# Antibody Fv variants against a DUF2750 domain-containing protein

Target, a DUF2750 domain-containing protein: MTEELVTLKTAKILKEKGFNEFCKDIINDNGKLMETVYRTNNDLPKSFYSCPTQSIAQKWLREIRGVYVYVEPVIGKRWKLSFCDFNVPTEESDWMENEINKGNGYKVYVTYEEALEAGIQEALMLI

Starting Fv, with heavy (HC) and light (LC) chains each numbered sequentially: VH: QITLKESGPTLVKPTQTLTLTCTFSGFSLDTLYVRLSWIRQPPGKALEWLALINSNDQKRNNPSLKSRLTVTKDTSKNQVVLTMTNMDPVDTATYYCARVDGYGRIAYWGQGTLVTVSS VL: DIQMTQSPSSLSTSVGDRVTITCRASQGISNKVAWYQQKPGKAPKLLIYEAKWLQSGVASRFSGSGSGTDFTFTISSLQPEDVATYFCQQHYSRAYTFGQGTKLEIK

The two are predicted to dock like this:
Amino acid sequence: MTEELVTLKTAKILKEKGFNEFCKDIINDNGKLMETVYRTNNDLPKSFYSCPTQSIAQKWLREIRGVYVYVEPVIGKRWKLSFCDFNVPTEESDWMENEINKGNGYKVYVTYEEALEAGIQEALMLI
Amino acid sequence: QITLKESGPTLVKPTQTLTLTCTFSGFSLDTLYVRLSWIRQPPGKALEWLALINSNDQKRNNPSLKSRLTVTKDTSKNQVVLTMTNMDPVDTATYYCARVDGYGRIAYWGQGTLVTVSS
Amino acid sequence: DIQMTQSPSSLSTSVGDRVTITCRASQGISNKVAWYQQKPGKAPKLLIYEAKWLQSGVASRFSGSGSGTDFTFTISSLQPEDVATYFCQQHYSRAYTFGQGTKLEIK
């Protein structure tokens, strides 16, 4: 059983948004995945991006950026996005979750990993 | 390239209703986490937030002004309209249209339009 | 209503100096502070959001810090083009409020 890495698109946004944790996997502009000796985005050339697991990206959003993005099961073995932020008033967090749900059109995903990838991207666009 | 431009009258008499239109390009209001906001600045004074509207038609007005403010959108025309009733000389200000992201970051502003309220 | 009280109201200093401006919120707002630069006759320009994150395309001499109620904006080495008014904004709630501004001049 293996952990899912983020996509190239997500890795690019992570770098733009300041993700700078030590990361073994990197990805280039052509989508080529490579291993390195635990570098950070600041240590990488411009055309290379840290490519963490989805779990690490999700943890960084939660612990460094304060954004809780997660995935919920729905009927038919499908998955949807959910969002929470405890660093704003409840009304503001609910407003942002409503925006995420509306923007996805209540879109459901076939796999958990597809949903989580989309959720990470949505959360990154928020910050 | 994202742009916003305010249009409408530059001179309004006291008690009249002000109608301002924001016309934007380079994005659609149907885009996630995009909000349009109206913000004003009296000459030499602090900015004051007035209202916002998002893609799913959720709206907020500044509570101190909320009975005077109406914000609407026309997504097909890339326009947002502010209506402000019962104008007074203290409402003289530069009025800005701005794009606001999901966490309230205001990175894109129109050039602003000065509205003078005078008899 | 969340009041943002900014200090000082004006500041005159020399090119190359470190500039510090503070902003205090009337209640806890976590890290939800943005900083703007405004030149006469122009719309504000976003520099910093969420207290410390630099907006894309903004020079690294600008920085911010703080959490809760007390926030600091810093220019590490003042440049001639930095002459402007600077102000904070809380983005904790959608009823955004702004500091009154700090006019920065070069002496």

All structures and binding effects here are computed, not measured.

## 1. HC position 33

The change is Y to T at position 33 in CDR-H1. HC Y33 lies against target E99, I100, E122, M125 and L126 and hydrogen-bonds to E122. Predicted binding goes down. The variant cannot be placed reliably; threonine is probably too small to cover this largely hydrophobic patch.

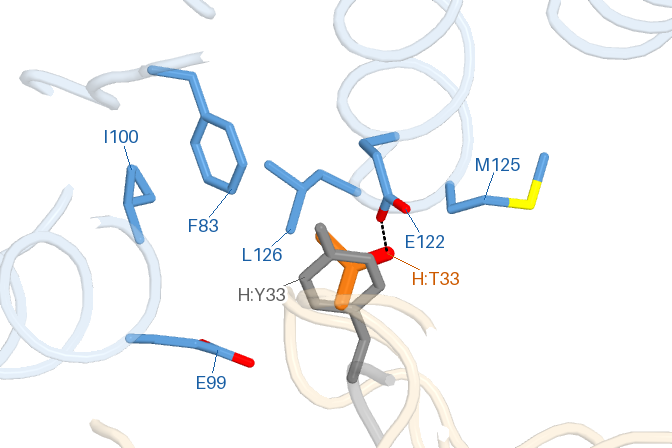
HC Y (gray) to T (orange) at position 33, with target residues including I100, E122 and L126 in blue. In every panel, a dashed line is a polar contact in that particular model; the text goes by what most predictions agree on, which may be fewer bonds.

## 2. LC position 53

This variant changes W to H at position 53 in CDR-L2, where LC W53 rests on target G18 and R65. Due to this change, the modelled interaction is severely undermined. No dependable structure emerges, but the smaller, more polar ring may give up useful packing.

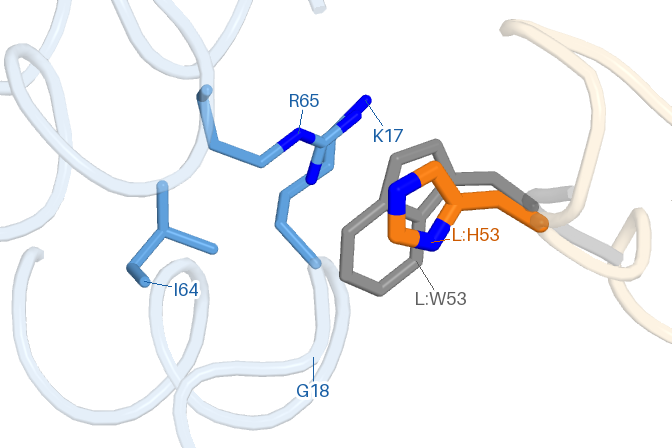
LC W to H at position 53, overlaid on the earlier pose, with target G18 and R65.

## 3. HC position 33

Here the change is Y to W at position 33, replacing the HC tyrosine that spans target E99, I100, E122, M125 and L126. Carrying it, the Fv is predicted to bind far more strongly than the starting design and becomes the current lead.

HC W33 additionally reaches target F83 and M96 and hydrogen-bonds to the E122 backbone. HC D30 and L32 gain contacts, while LC K32 loses its salt bridge to target D85. The larger indole likely fills the hydrophobic patch better than tyrosine or threonine.

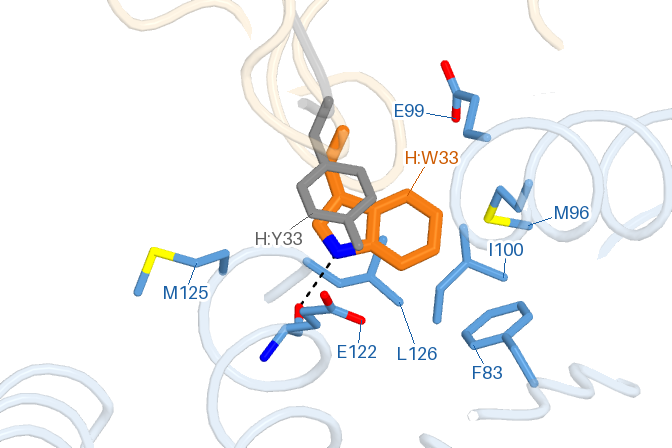
HC Y to W at position 33, with target F83, M96, E122 and L126.

## 4. HC position 56 and LC position 93

The changes are HC N to S at position 56 (CDR-H2) and LC S to T at position 93 (CDR-L3). HC N56 hydrogen-bonds to target N98 and contacts K102; LC S93 grazes target E92. With both in place, predicted binding is stronger, and this variant becomes the current lead.

HC S56 only brushes target N98, K102 and G103, as LC T93 does target P89 and E92. These contacts do not explain the gain.

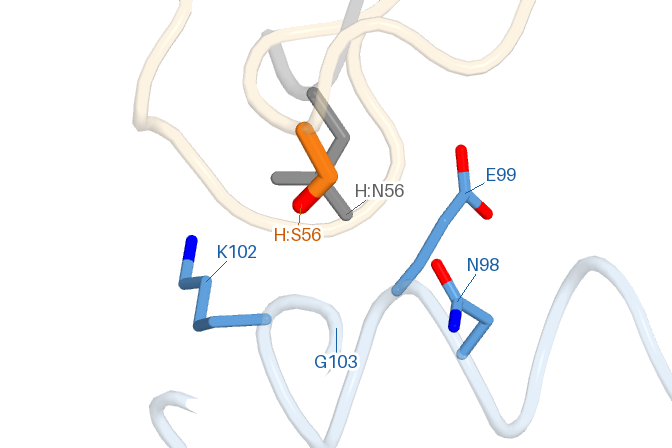
HC N to S at position 56, with target N98, K102 and G103.

## 5. HC positions 56 and 103

This variant combines S to N at position 56 with Y to L at position 103 (CDR-H3). HC S56 makes little contact, whereas HC Y103 hydrogen-bonds to target D85 and packs against D85, V88, M96 and L126. Given these changes, predicted binding stays level, and neither is kept.

HC N56 regains its bonds to target N98, and HC L103 retains only target L126. A restored salt bridge from LC K32 to target D85 may help compensate.

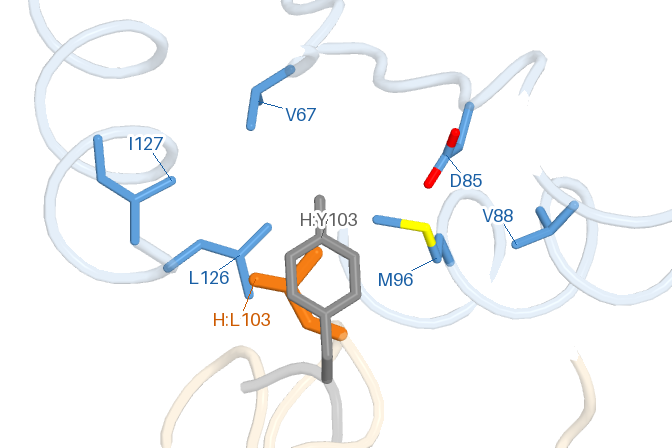
HC Y to L at position 103, with target D85, V88, M96 and L126.

## 6. LC position 32

The change is K to R at position 32 in CDR-L1, where LC K32 skims target N87 and V88. Relative to the current lead, it makes the Fv an equivalent predicted binder and is not retained. LC R32 forms a salt bridge with target D85, which perhaps only repays the cost of desolvating both charges.

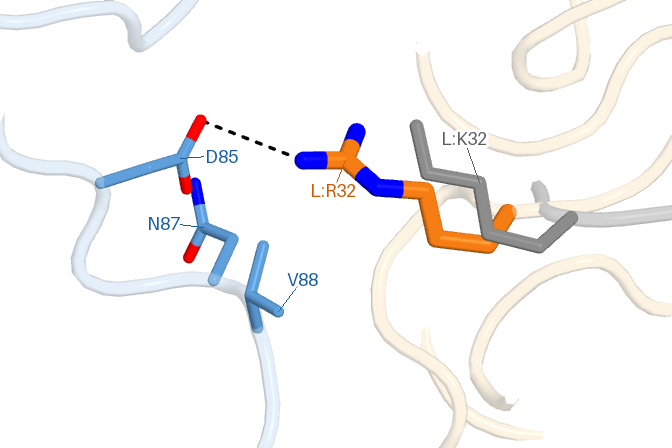
LC K to R at position 32, with target D85, N87 and V88.

## 7. HC position 58 and LC position 32

HC Q to S at position 58 (CDR-H2) accompanies LC K to F at position 32. HC Q58 contacts target W95 and hydrogen-bonds to N98; LC K32 lightly touches target N87 and V88. Predicted binding goes down sharply. The complex has no reliable model, and the shortened HC side chain, the bulky LC ring or both could be responsible.

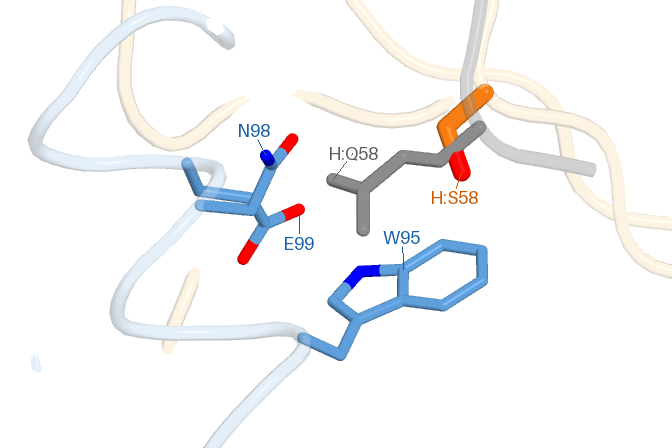
HC Q to S at position 58, overlaid on the earlier pose, with target W95 and N98.

## 8. HC position 103

Y to L at position 103 now comes alone, removing the HC ring that meets target D85, V88, M96 and L126. The modelled interaction is undisturbed, and the current lead stands.

HC L103 contacts only target L126, while LC K32 gains target D85, N87 and V88, possibly offsetting the loss. Comparison with variant 5 suggests that serine and asparagine serve about equally at HC position 56.

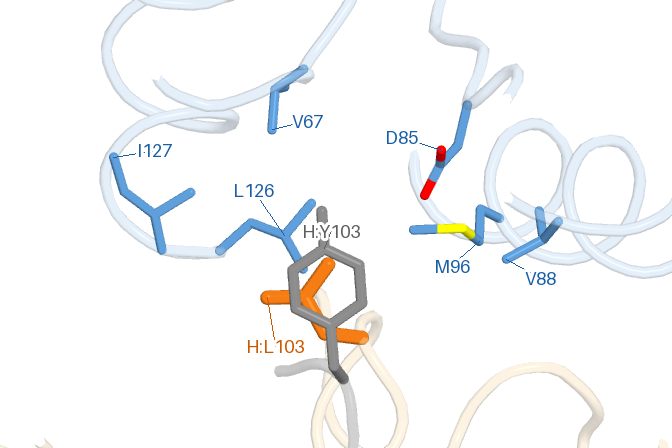
HC Y to L at position 103, with target D85, V88 and L126.

## 9. HC positions 58 and 103

Q to R at position 58 joins Y to L at position 103. HC Q58 engages target W95 and N98, and HC Y103 covers target D85, V88, M96 and L126. Carrying both changes, the Fv is expected to bind no differently from the current lead, which remains.

HC R58 keeps both partners and hydrogen-bonds to the target D94 backbone; HC L103 again holds only target L126. Arginine's long side chain plausibly reproduces glutamine's packing.

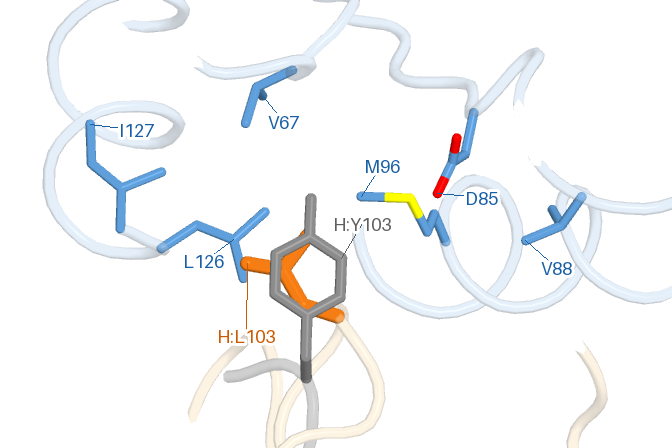
HC Y to L at position 103, with target D85, M96 and L126.

## 10. HC positions 56 and 102

The changes are S to K at position 56 and G to I at position 102 (CDR-H3). HC S56 grazes target N98, K102 and G103, and HC G102 just reaches target L126. With these in place, predicted binding is weaker than for the current lead.

HC K56 hydrogen-bonds to the target backbone at N98 and K102, and HC I102 meets target F83. However, the Fv shifts, and HC D30 and L32 lose contacts. Added bulk at either position may displace CDR-H1.

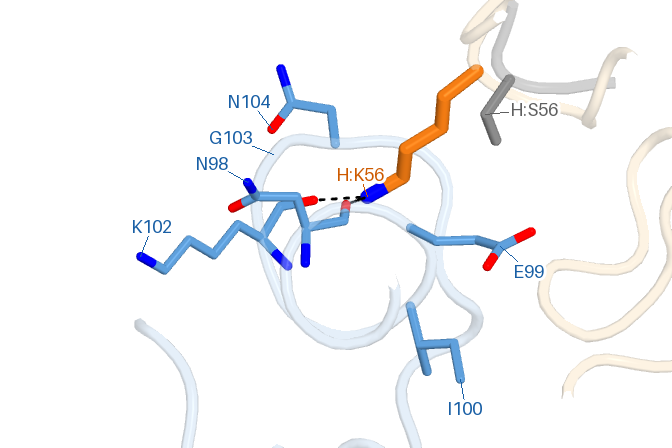
HC S to K at position 56, with target N98, E99 and K102.

## 11. HC position 103

Y to E at position 103 replaces the HC tyrosine that hydrogen-bonds to target D85 and lies against V88, M96 and L126. Given this change, computed binding stays level, and tyrosine is retained.

HC E103 touches target L126 and brings a like charge near D85, while LC R94 gains target M96. As with leucine, the result suggests a tolerant position.

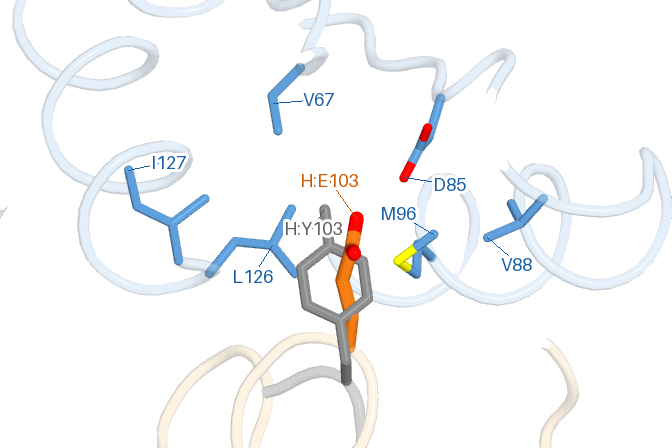
HC Y to E at position 103, with target D85, M96 and L126.

## 12. HC position 55

The change is S to E at position 55 in CDR-H2, where HC S55 scarcely reaches target K102. Relative to the current lead, it makes the Fv a poorer predicted binder.

HC E55 remains marginal to target K102, and HC R60 loses its salt bridge to target E92. Extra negative charge may suit this acidic surface poorly.

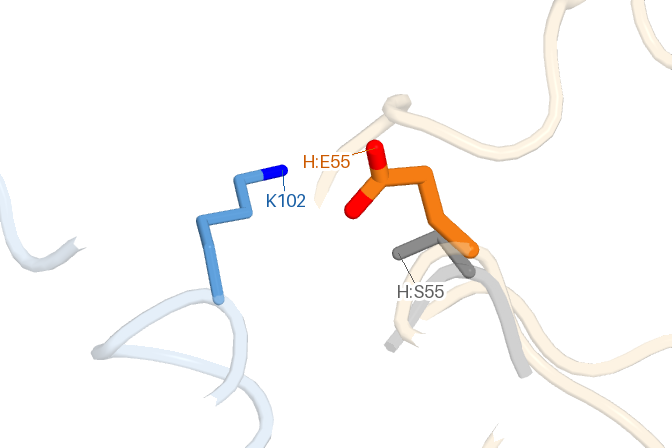
HC S to E at position 55, with target K102.

## 13. HC position 60 and LC position 32

HC R to M at position 60 (CDR-H2) is paired with LC K to I at position 32. HC R60 forms salt bridges with target E91 and E92 and leans on W95; LC K32 skims target N87 and V88. Predicted binding falls steeply.

HC M60 makes no lasting contact, and LC I32 rests on target N87. Losing the salt bridges is a plausible cause, although neither change is tested alone.

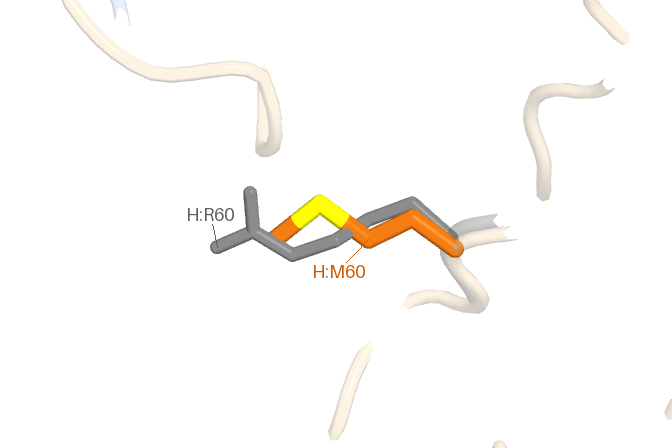
HC R to M at position 60, with the earlier binder overlaid on the new pose.

## 14. LC position 94

This variant changes R to H at position 94 in CDR-L3. LC R94 contacts target E92 and W95, holding E92 through a salt bridge and a hydrogen bond from its own backbone. Due to the change, the modelled interaction is reinforced, and the variant becomes the current lead.

LC H94 preserves the packing and backbone bond and trades the salt bridge for a hydrogen bond. Its compact ring may fit here with less loss of flexibility.

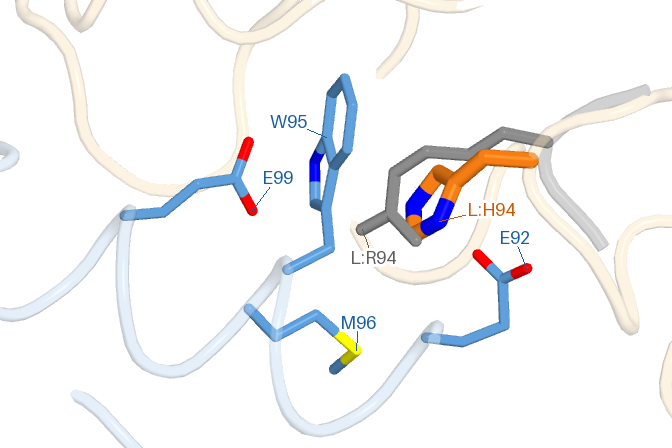
LC R to H at position 94, with target E92 and W95.

## 15. LC position 93

The change is T to S at position 93, where LC T93 now sits against target E92. Carrying it, the Fv is predicted to bind more weakly than the current lead.

LC S93 hardly reaches target E92, and HC R60 loses its salt bridge to target E91. Threonine's methyl group probably steadies this region and may account for the gain in variant 4.

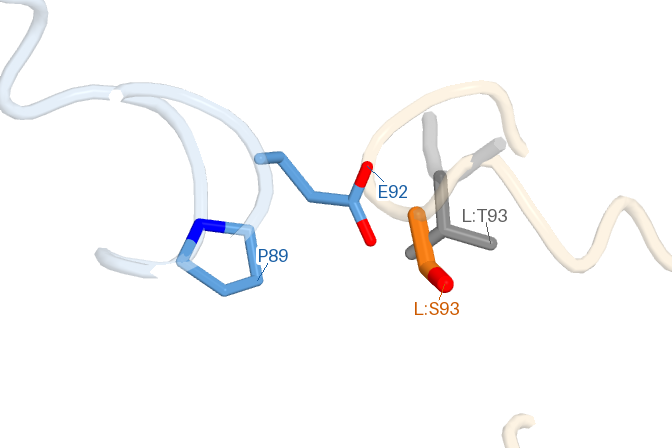
LC T to S at position 93, with target P89 and E92.

## What the predictions favor

Variant 14 is the best overall, with far stronger predicted binding than the starting design. It carries HC W33, HC S56, LC T93 and LC H94.

Its sequence: VH: QITLKESGPTLVKPTQTLTLTCTFSGFSLDTLWVRLSWIRQPPGKALEWLALINSSDQKRNNPSLKSRLTVTKDTSKNQVVLTMTNMDPVDTATYYCARVDGYGRIAYWGQGTLVTVSS VL: DIQMTQSPSSLSTSVGDRVTITCRASQGISNKVAWYQQKPGKAPKLLIYEAKWLQSGVASRFSGSGSGTDFTFTISSLQPEDVATYFCQQHYTHAYTFGQGTKLEIK

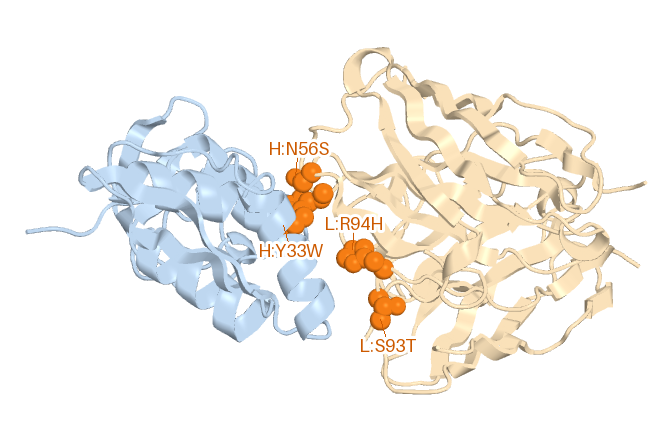
The final complex, with the target pale blue, the binder pale orange and side chains that differ from the start as orange spheres.

The predictions favor a large aromatic at HC position 33, with tryptophan covering target F83, M96, I100, M125 and L126. Around target E91, E92 and W95, they favor threonine at LC position 93, histidine at LC position 94 and, on less direct evidence, arginine at HC position 60 and a long polar side chain at HC position 58. HC position 103 accepts tyrosine, leucine or glutamate.

They disfavor threonine at HC position 33, glutamate at HC position 55 and histidine in place of LC W53, the last tested only in the starting design. Paired changes also suggest caution with added bulk at HC positions 56 and 102 and with hydrophobic residues at LC position 32, where lysine or arginine is the safer choice.